The chemical problem at this site is a mixed surface: nonpolar and aromatic side chains lie among charges of both signs, spread over helices, a strand and loops. A binder has to cover the greasy parts while accommodating the polar groups it takes away from water. The target is a probable nicotinate-nucleotide adenylyltransferase from Lachnospiraceae, possibly a single domain of it.

Target sequence: MGGTFNPIHIGHLLLAENAYSAFGLDRILFIPSGCSYMKEQAGILDAKDRLYMTALAISGNPHFEVSDMEIRRPGYTYTCDTLEQLCEQNPDTEYYFLVGADSLFAMESWKNPEIIFQKATVLAAVRDDCGSGPLSGQAEYLRGKYHGNIFLIPSGNVDISSSDIRNRILEGRSIRYLVPEKVREYIEKNGLYLGRPDSSQRGGDSR

The starting design is a 73-residue minibinder: MSKREELERLAKELVEKKGMKGYKILEAGGLIMVVFKYEEDGVLKEDFISYHSSDLSRDELLEKLIEKVKEKL

Co-folded model of the target and the binder:
């Protein structure tokens, strides 16, 4: 499971657990992104904080792991390169690539999407609003074009997003139960997502 | 001396050798991370060394991270 995880939240954990159970997987590997090709700069935390929060969030689940492999890669990170590296390092492992609905629509614009479908079975989250027609159509299109294995999995009907969490923090609203408690505590203790917490009305801030 | 204490000793040694500002150690769910703070061109920056495994005990994780830190000395 790849993602920015800015921050990781309960929606990510539910999707990963659903995929683990539905496909009888041995492990779920969480891979926080490094430098995104198309990323906006605002609101993205240091890789160290995103990695640590991911580790906090998966604590106590023995079949969840985190990897810094994309964070350590110089330059932009591409999913095709990540899957190639995983397959080289673990040639006897079968990989399933978990994506959200938006990613399934965006995958064709990624670098070498054919390699992604060659190296992994794609599991795409479907919202339980039962309006999966466009997502099913996209899956059928990609199966035909790239000859990939693609399955739709339920997302658990939780409407949680990292952007909403970041907005709540800026507005001083609670994020309790949107993220694991240890993640919430880490965000609060370190003043994350507040921009400049010391930007008071007083003069003399000579930044 | 515990393995955590050995990691702290090595982290302090690396801070002194490289002229860095300090370090901290973070632990969570099979991850152990040493974060180093340093100054470059008047700007405070951070770098880190970490190790993760869900299959290792805490002491085994500490040993693996100690080995990584020793490679930087």
């Amino acid at each position: 499971m790849g993602g920015t995880f800015n921050p990781i939240h309960i929606g990510h954990l539910l999707l990963a657990e659903n995929a683990y159970s539905a496909f009888g997987l041995d492990r779920i590997l969480f891979i926080p992104s490094g430098c995104s090709y198309m990323k906006e700069q605002a609101g993205i935390l240091d890789a160290k904080d995103r990695l640590y929060m991911t580790a906090l969030a998966i604590s106590g689940n023995p079949h969840f792991e985190v990897s810094d492999m994309e964070i350590r890669r110089p330059g932009y990170t591409y999913t095709c390169d990540t899957l190639e590296q995983l397959c080289e390092q673990n040639p006897d492992t079968e990989y399933y690539f978990l994506v959200g609905a938006d990613s399934l629509f965006a995958m064709e614009s990624w670098k070498n999407p054919e390699i992604i479908f060659q190296k992994a079975t794609v599991l795409a989250a479907v919202r339980d609003d039962c309006g999966s027609g466009p997502l099913s159509g996209q899956a059928e299109y990609l199966r035909g074009k790239y000859h990939g294995n693609i399955f739709l999995i339920p997302s658990g009907n939780v409407d949680i997003s990292s952007s909403d969490i970041r907005n709540r923090i800026l507005e001083g609203r609670s994020i309790r139960y949107l993220v694991p408690e240890k993640v919430r505590e880490y965000i609060e203790k370190n003043g994350l997502y507040l921009g400049r917490p010391d930007s008071s009305q007083r003069g003399g801030d000579s930044r | 001396m515990s393995k955590r204490e050995e990691l702290e000793r090595l982290a302090k040694e690396l801070v002194e050798k490289k002229g860095m500002k300090g370090y901290k150690i973070l632990e969570a769910g099979g991850l152990i991370m040493v974060v180093f703070k340093y100054e470059e061109d008047g700007v405070l920056k951070e770098d880190f060394i970490s190790y993760h495994s869900s299959d290792l005990s805490r002491d085994e994780l500490l040993e693996k991270l100690i080995e990584k830190v020793k490679e930087k000395l």

All structures here are computed, and every effect on binding comes from a calculated interface score rather than an experiment. Edits always refer to the binder, and each mutant is built from and compared with the incumbent, the best design so far.

## Mutant 1

L26I/D55Q underperforms the starting design in silico and is dropped. Binder L26 originally lies against target Y52, while binder D55 forms a salt bridge with target R27, close to the like-charged target E65. Glutamine gives up that charge and isoleucine moves a branch toward the backbone, but the mutant cannot be placed reliably enough to separate their effects.

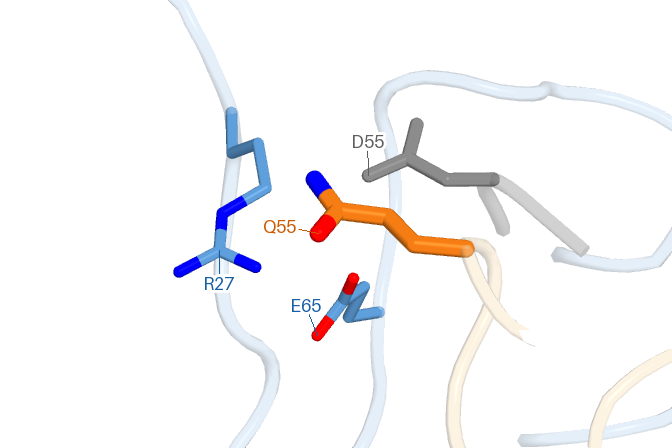
D55Q near target R27 and E65, with the old side chain gray, the new one orange and target residues blue, as in all close-ups. Dashes in these pictures mark polar contacts in a single prediction; the text counts only contacts that most of the models share.

## Mutant 2

With A28T/F48M, the modelled interface deteriorates. In the incumbent, binder A28 nestles against target Y52, A55 and L56, and binder F48 covers target K48, L51 and I71. Threonine may crowd the first spot, or flexible methionine may fill the second poorly; the pose is too uncertain to tell.

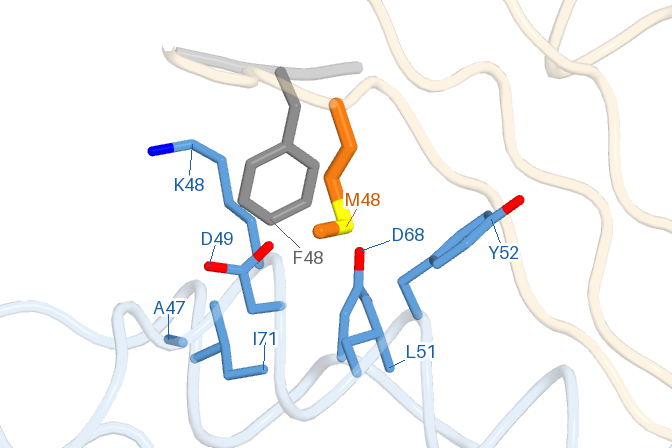
F48M among target K48, L51, D68 and I71.

## Mutant 3

L26R/I49L/S54K outperforms in silico and becomes the incumbent. Binder R26 keeps leucine's contact with target Y52, adds a salt bridge to target D49, and both touches and hydrogen-bonds to target Y186, despite the nearby positive target K48. Binder K54 trades serine's hydrogen bond with target R27 for bonds to the backbone of target N61 and F64.

Binder position 49 has no consistent contact either way. The long, basic side chains plausibly help by reaching new partners, though neither is tested alone.

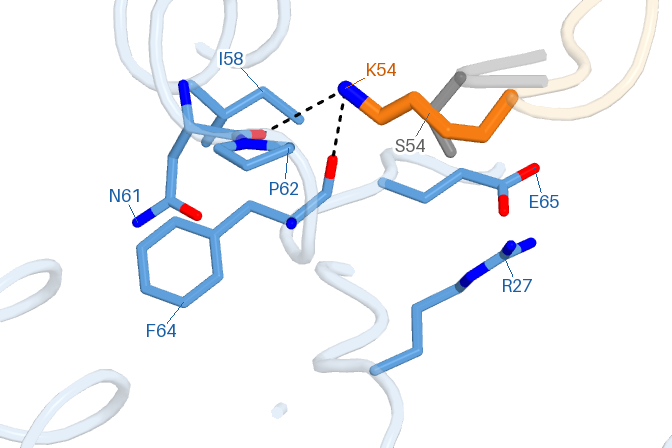
S54K beside target R27, N61, F64 and E65.

## Mutant 4

M33V/H52S underperforms in silico and is discarded. Binder M33 reaches target K48 and L51, whereas the shorter valine holds no lasting contact. Binder H52 hydrogen-bonds to target E65, S67 and the V66 backbone, while serine here only grazes that stretch. Either loss could matter.

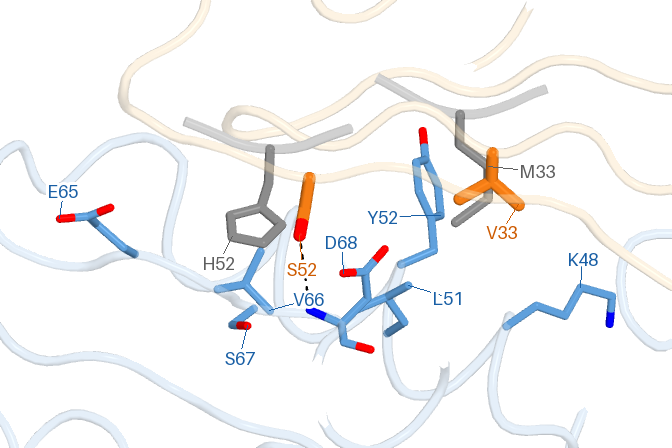
H52S and M33V facing target K48, L51, E65, V66 and S67.

## Mutant 5

E27L/F48R makes the modelled interface deteriorate sharply, leaving no trustworthy pose. Binder E27 only brushes target Y52 in the incumbent. I suspect the arginine more, since it would bring positive charge to target K48 and the nonpolar L51 and I71, but the edits are not separated.

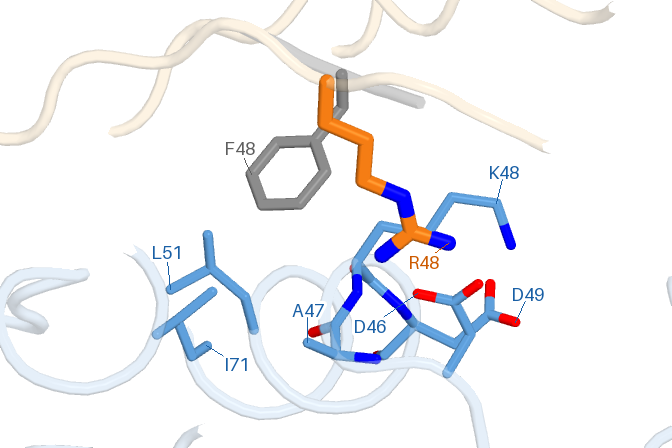
F48R, laid onto the earlier design's pose, near target K48, L51 and I71.

## Mutant 6

L31Y/M33A/S50D underperforms badly in silico, and its placement is uncertain. Binder L31 normally sits against target L51, Y52 and A55, where tyrosine might bury an unpaired hydroxyl. Alanine lacks binder M33's reach, and aspartate replaces binder S50's hydrogen bond to target D68 with likely repulsion. Any of these could contribute.

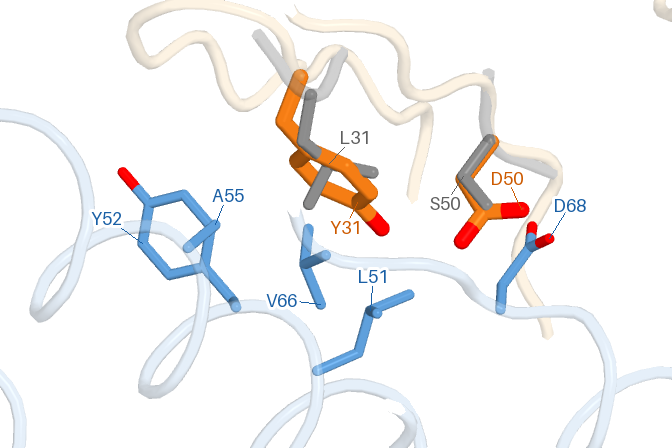
L31Y and S50D, laid onto the earlier design's pose, near target L51, Y52, A55 and D68.

## Mutant 7

For R26M/A28P/F48Y, the modelled interface deteriorates severely, and no dependable pose emerges. Methionine cannot reproduce binder R26's polar links to target D49 and Y186. Proline removes a backbone NH from the binder's first strand, and tyrosine brings a hydroxyl toward target L51 and I71. The blame cannot be divided.

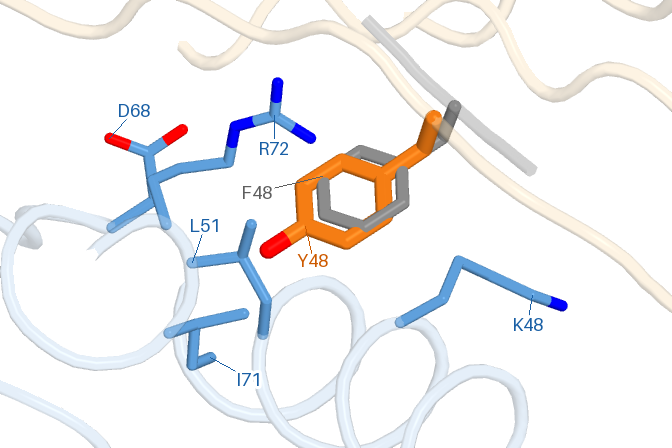
F48Y among target K48, L51, D68, I71 and R72.

## Mutant 8

H52S/D55R improves the modelled interface and is carried forward. Binder S52 keeps the hydrogen bond to the target V66 backbone but loses histidine's bonds to target E65 and S67. Binder R55 rests against target R27, replacing a salt bridge with like charges, so these contacts do not readily explain the gain.

A possible clue is that binder K54 now also bonds to the target I58 backbone and touches target F64. H52S also appears in mutant 4, so its companion edit evidently matters.

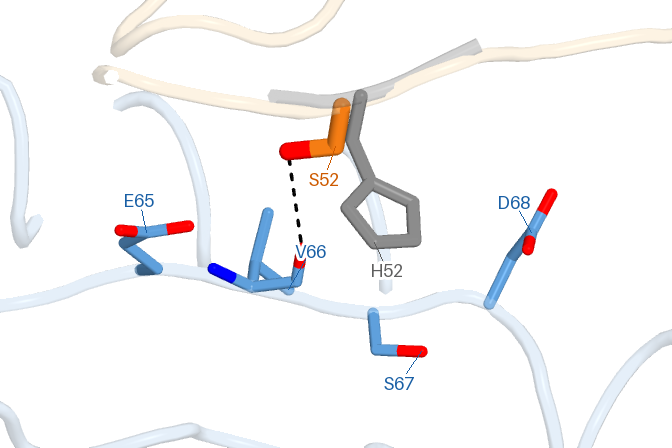
H52S beside target E65, V66, S67 and D68.

## Mutant 9

E46Q/S50K/K54I underperforms heavily in silico, with no credible pose. Glutamine gives up binder E46's salt bridge to target K48, and isoleucine cannot donate binder K54's hydrogen bonds to the target backbone. Lysine at binder position 50 might pair with target D68, but could be too long for serine's place.

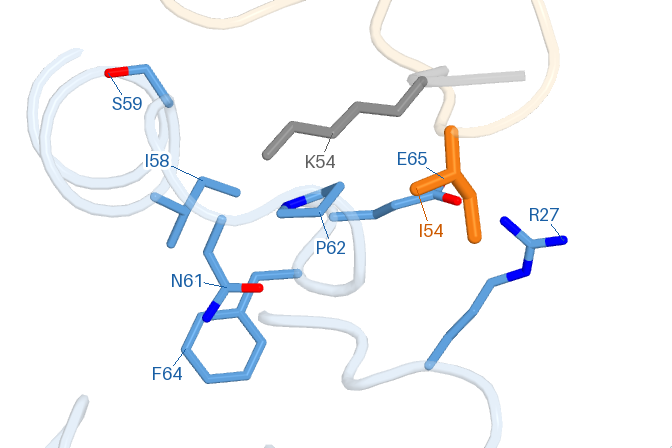
K54I, laid onto the earlier design's pose, near target I58, N61, P62, F64 and E65.

## Mutant 10

The modelled interface deteriorates with L31I/E46S. Binder I31 touches the same target L51, Y52 and A55 as leucine, but binder S46 loses the salt bridge and scarcely reaches target K48. Binder A28 also slips from target A55, and binder S52 loosens against target V66. Altered shape at 31 or lost reach at 46 could be responsible.

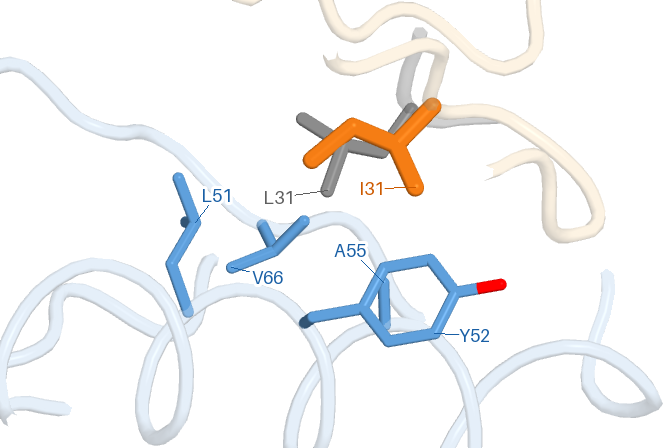
L31I against target L51, Y52, A55 and V66.

## Mutant 11

A28K/S52G underperforms by a wide margin in silico and cannot be positioned with confidence. Lysine would force a long, charged chain into binder A28's snug spot by target Y52, A55 and L56. Glycine removes the binder side chain next to target V66 and may loosen the strand.

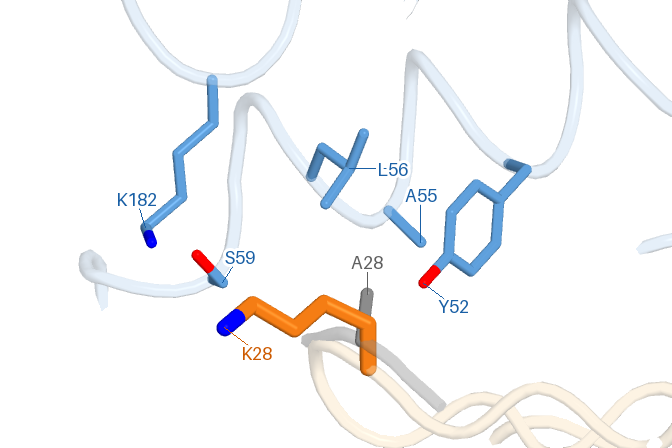
A28K near target Y52, A55, L56 and S59.

## Mutant 12

With G29D/L31F, the modelled interface improves greatly, giving a new incumbent. Binder F31 retains contact with target L51, Y52 and A55 and extends to target V66. Binder D29 meets target S59 and hydrogen-bonds to the target G60 backbone, where glycine made only glancing contact.

Binder K54 gains a backbone hydrogen bond with target E65, while binder A28 leaves target Y52. Fuller nonpolar coverage and a new polar anchor are both reasonable explanations, and neither is isolated.

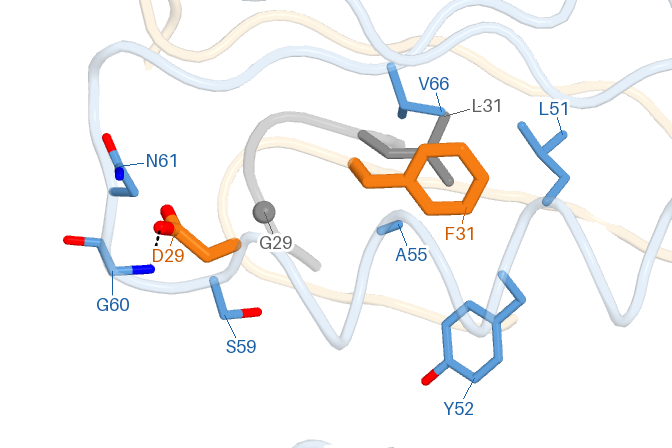
L31F and G29D beside target L51, Y52, A55, S59, G60 and V66.

## Mutant 13

R26Q/E46Y/L49F performs about the same in silico, so the incumbent stays. Binder Q26 still touches target Y52 and hydrogen-bonds to target Y186, binder Y46 still leans on target K48, and binder F49 makes no persistent contact. The salt bridges to target D49 and K48 both disappear, suggesting that reach matters more than charge at these positions.

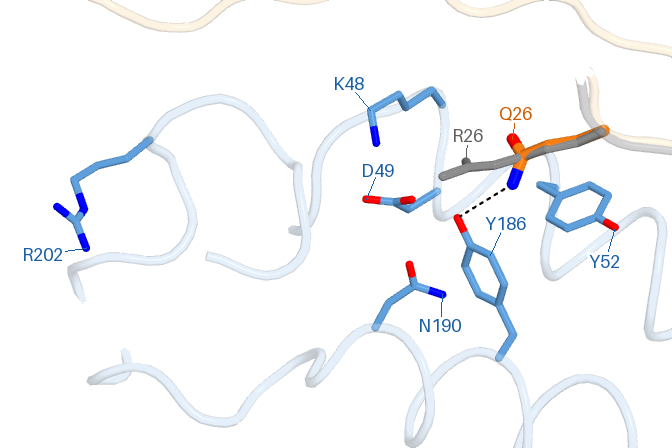
R26Q near target D49, Y52 and Y186.

## Mutant 14

K12D/F48L leaves the modelled interface essentially level and is not kept. Binder position 12, on a helix, does not engage the target. Binder L48 preserves phenylalanine's contacts with target K48, L51 and I71 and its backbone hydrogen bond to target R72, so an aromatic ring seems unnecessary here.

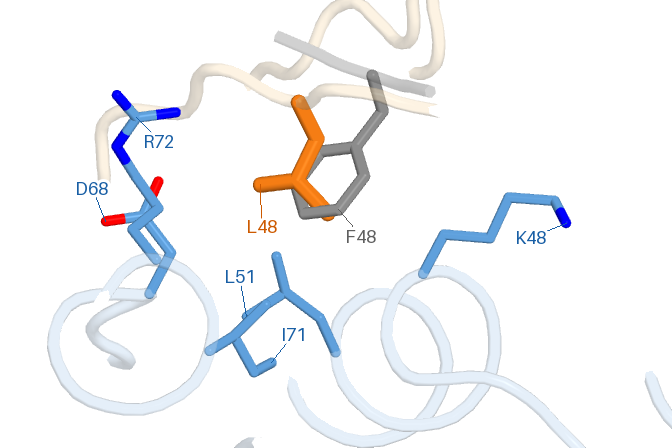
F48L among target K48, L51, D68, I71 and R72.

## Mutant 15

F31K/E46T/R55Y causes the modelled interface to deteriorate steeply, and the pose becomes unreliable. Burying lysine in binder F31's place against target L51, Y52, A55 and V66 is the likeliest cost. However, the mutant also shortens binder E46, which reaches target K48, and replaces binder R55 beside target R27.

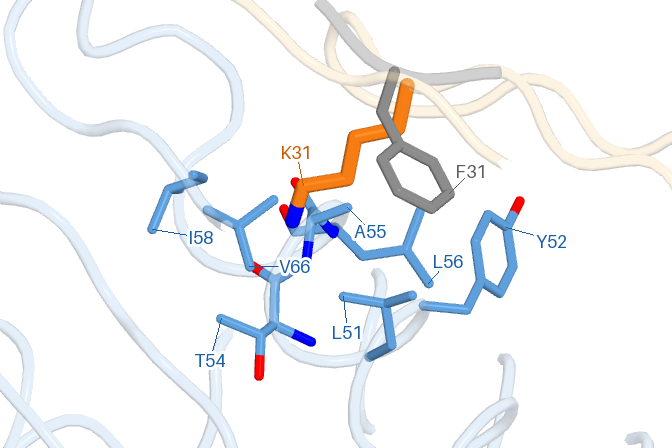
F31K, laid onto the earlier design's pose, near target L51, Y52, A55 and V66.

## Mutant 16

G19N/F48L/S53N roughly ties in silico, and the incumbent remains. Binder N19 has no regular target partner, while binder N53 gains a backbone hydrogen bond with target E65 without net benefit. Binder L48 again covers target K48, L51 and I71, supporting leucine as a substitute.

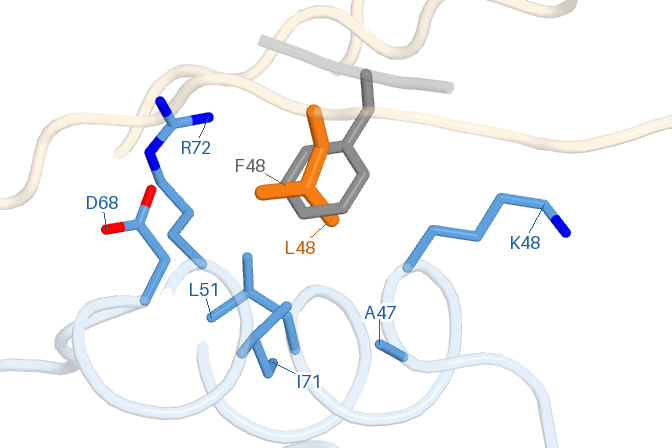
F48L beside target K48, L51, I71 and R72.

## Mutant 17

D29S/F48E/K54A underperforms drastically in silico. Binder S29 loses the bond to target G60, and binder A54 loses lysine's bonds to the backbone of target I58, N61 and F64. Binder E48 gains a salt bridge with target R72, but gives up target K48 and I71 and sits near the negative target D68. The new ion pair apparently cannot offset the combined losses.

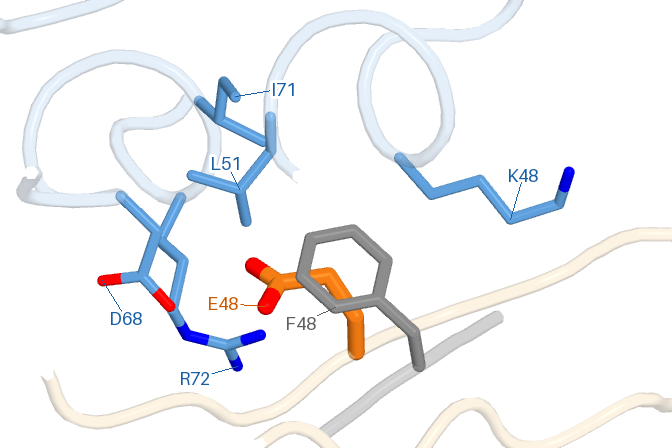
F48E among target K48, L51, D68, I71 and R72.

## What this target wants

The best design overall is mutant 12, which carries L26R/G29D/L31F/I49L/H52S/S54K/D55R and greatly outperforms the start in silico, with a confidently predicted interface.

Final sequence: MSKREELERLAKELVEKKGMKGYKIREADGFIMVVFKYEEDGVLKEDFLSYSSKRLSRDELLEKLIEKVKEKL

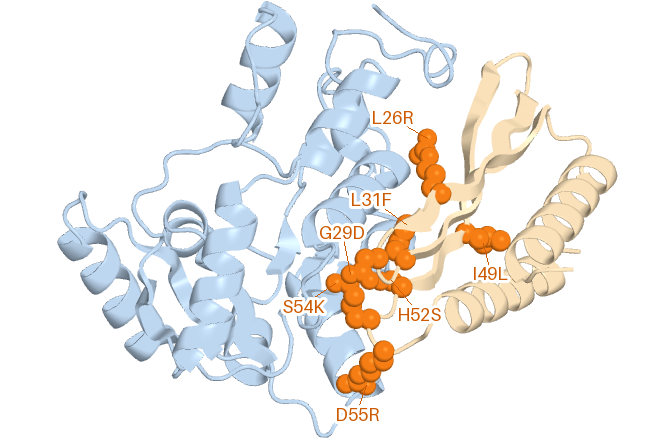
The final complex, with the target pale blue, the binder pale orange and side chains that differ from the start as orange spheres.

The predictions favor a nonpolar center on the binder's sheet, covering target L51, Y52, A55, V66 and I71. That means phenylalanine at binder position 31, methionine at 33, phenylalanine or leucine at 48, and a small alanine at 28.

Around it, they favor binder side chains that reach polar partners: lysine at 54 and aspartate at 29 for the target backbone, serine at 50 for target D68, and serine at 52 for the target V66 backbone. Arginine or glutamine suits binder position 26, and glutamate or tyrosine suits 46, so those salt bridges look optional.

The changes to avoid, bearing in mind that every edit comes with others, are charge at binder positions 28, 31 or 48, shorter side chains at 33 or 46, and loss of the lysine at 54.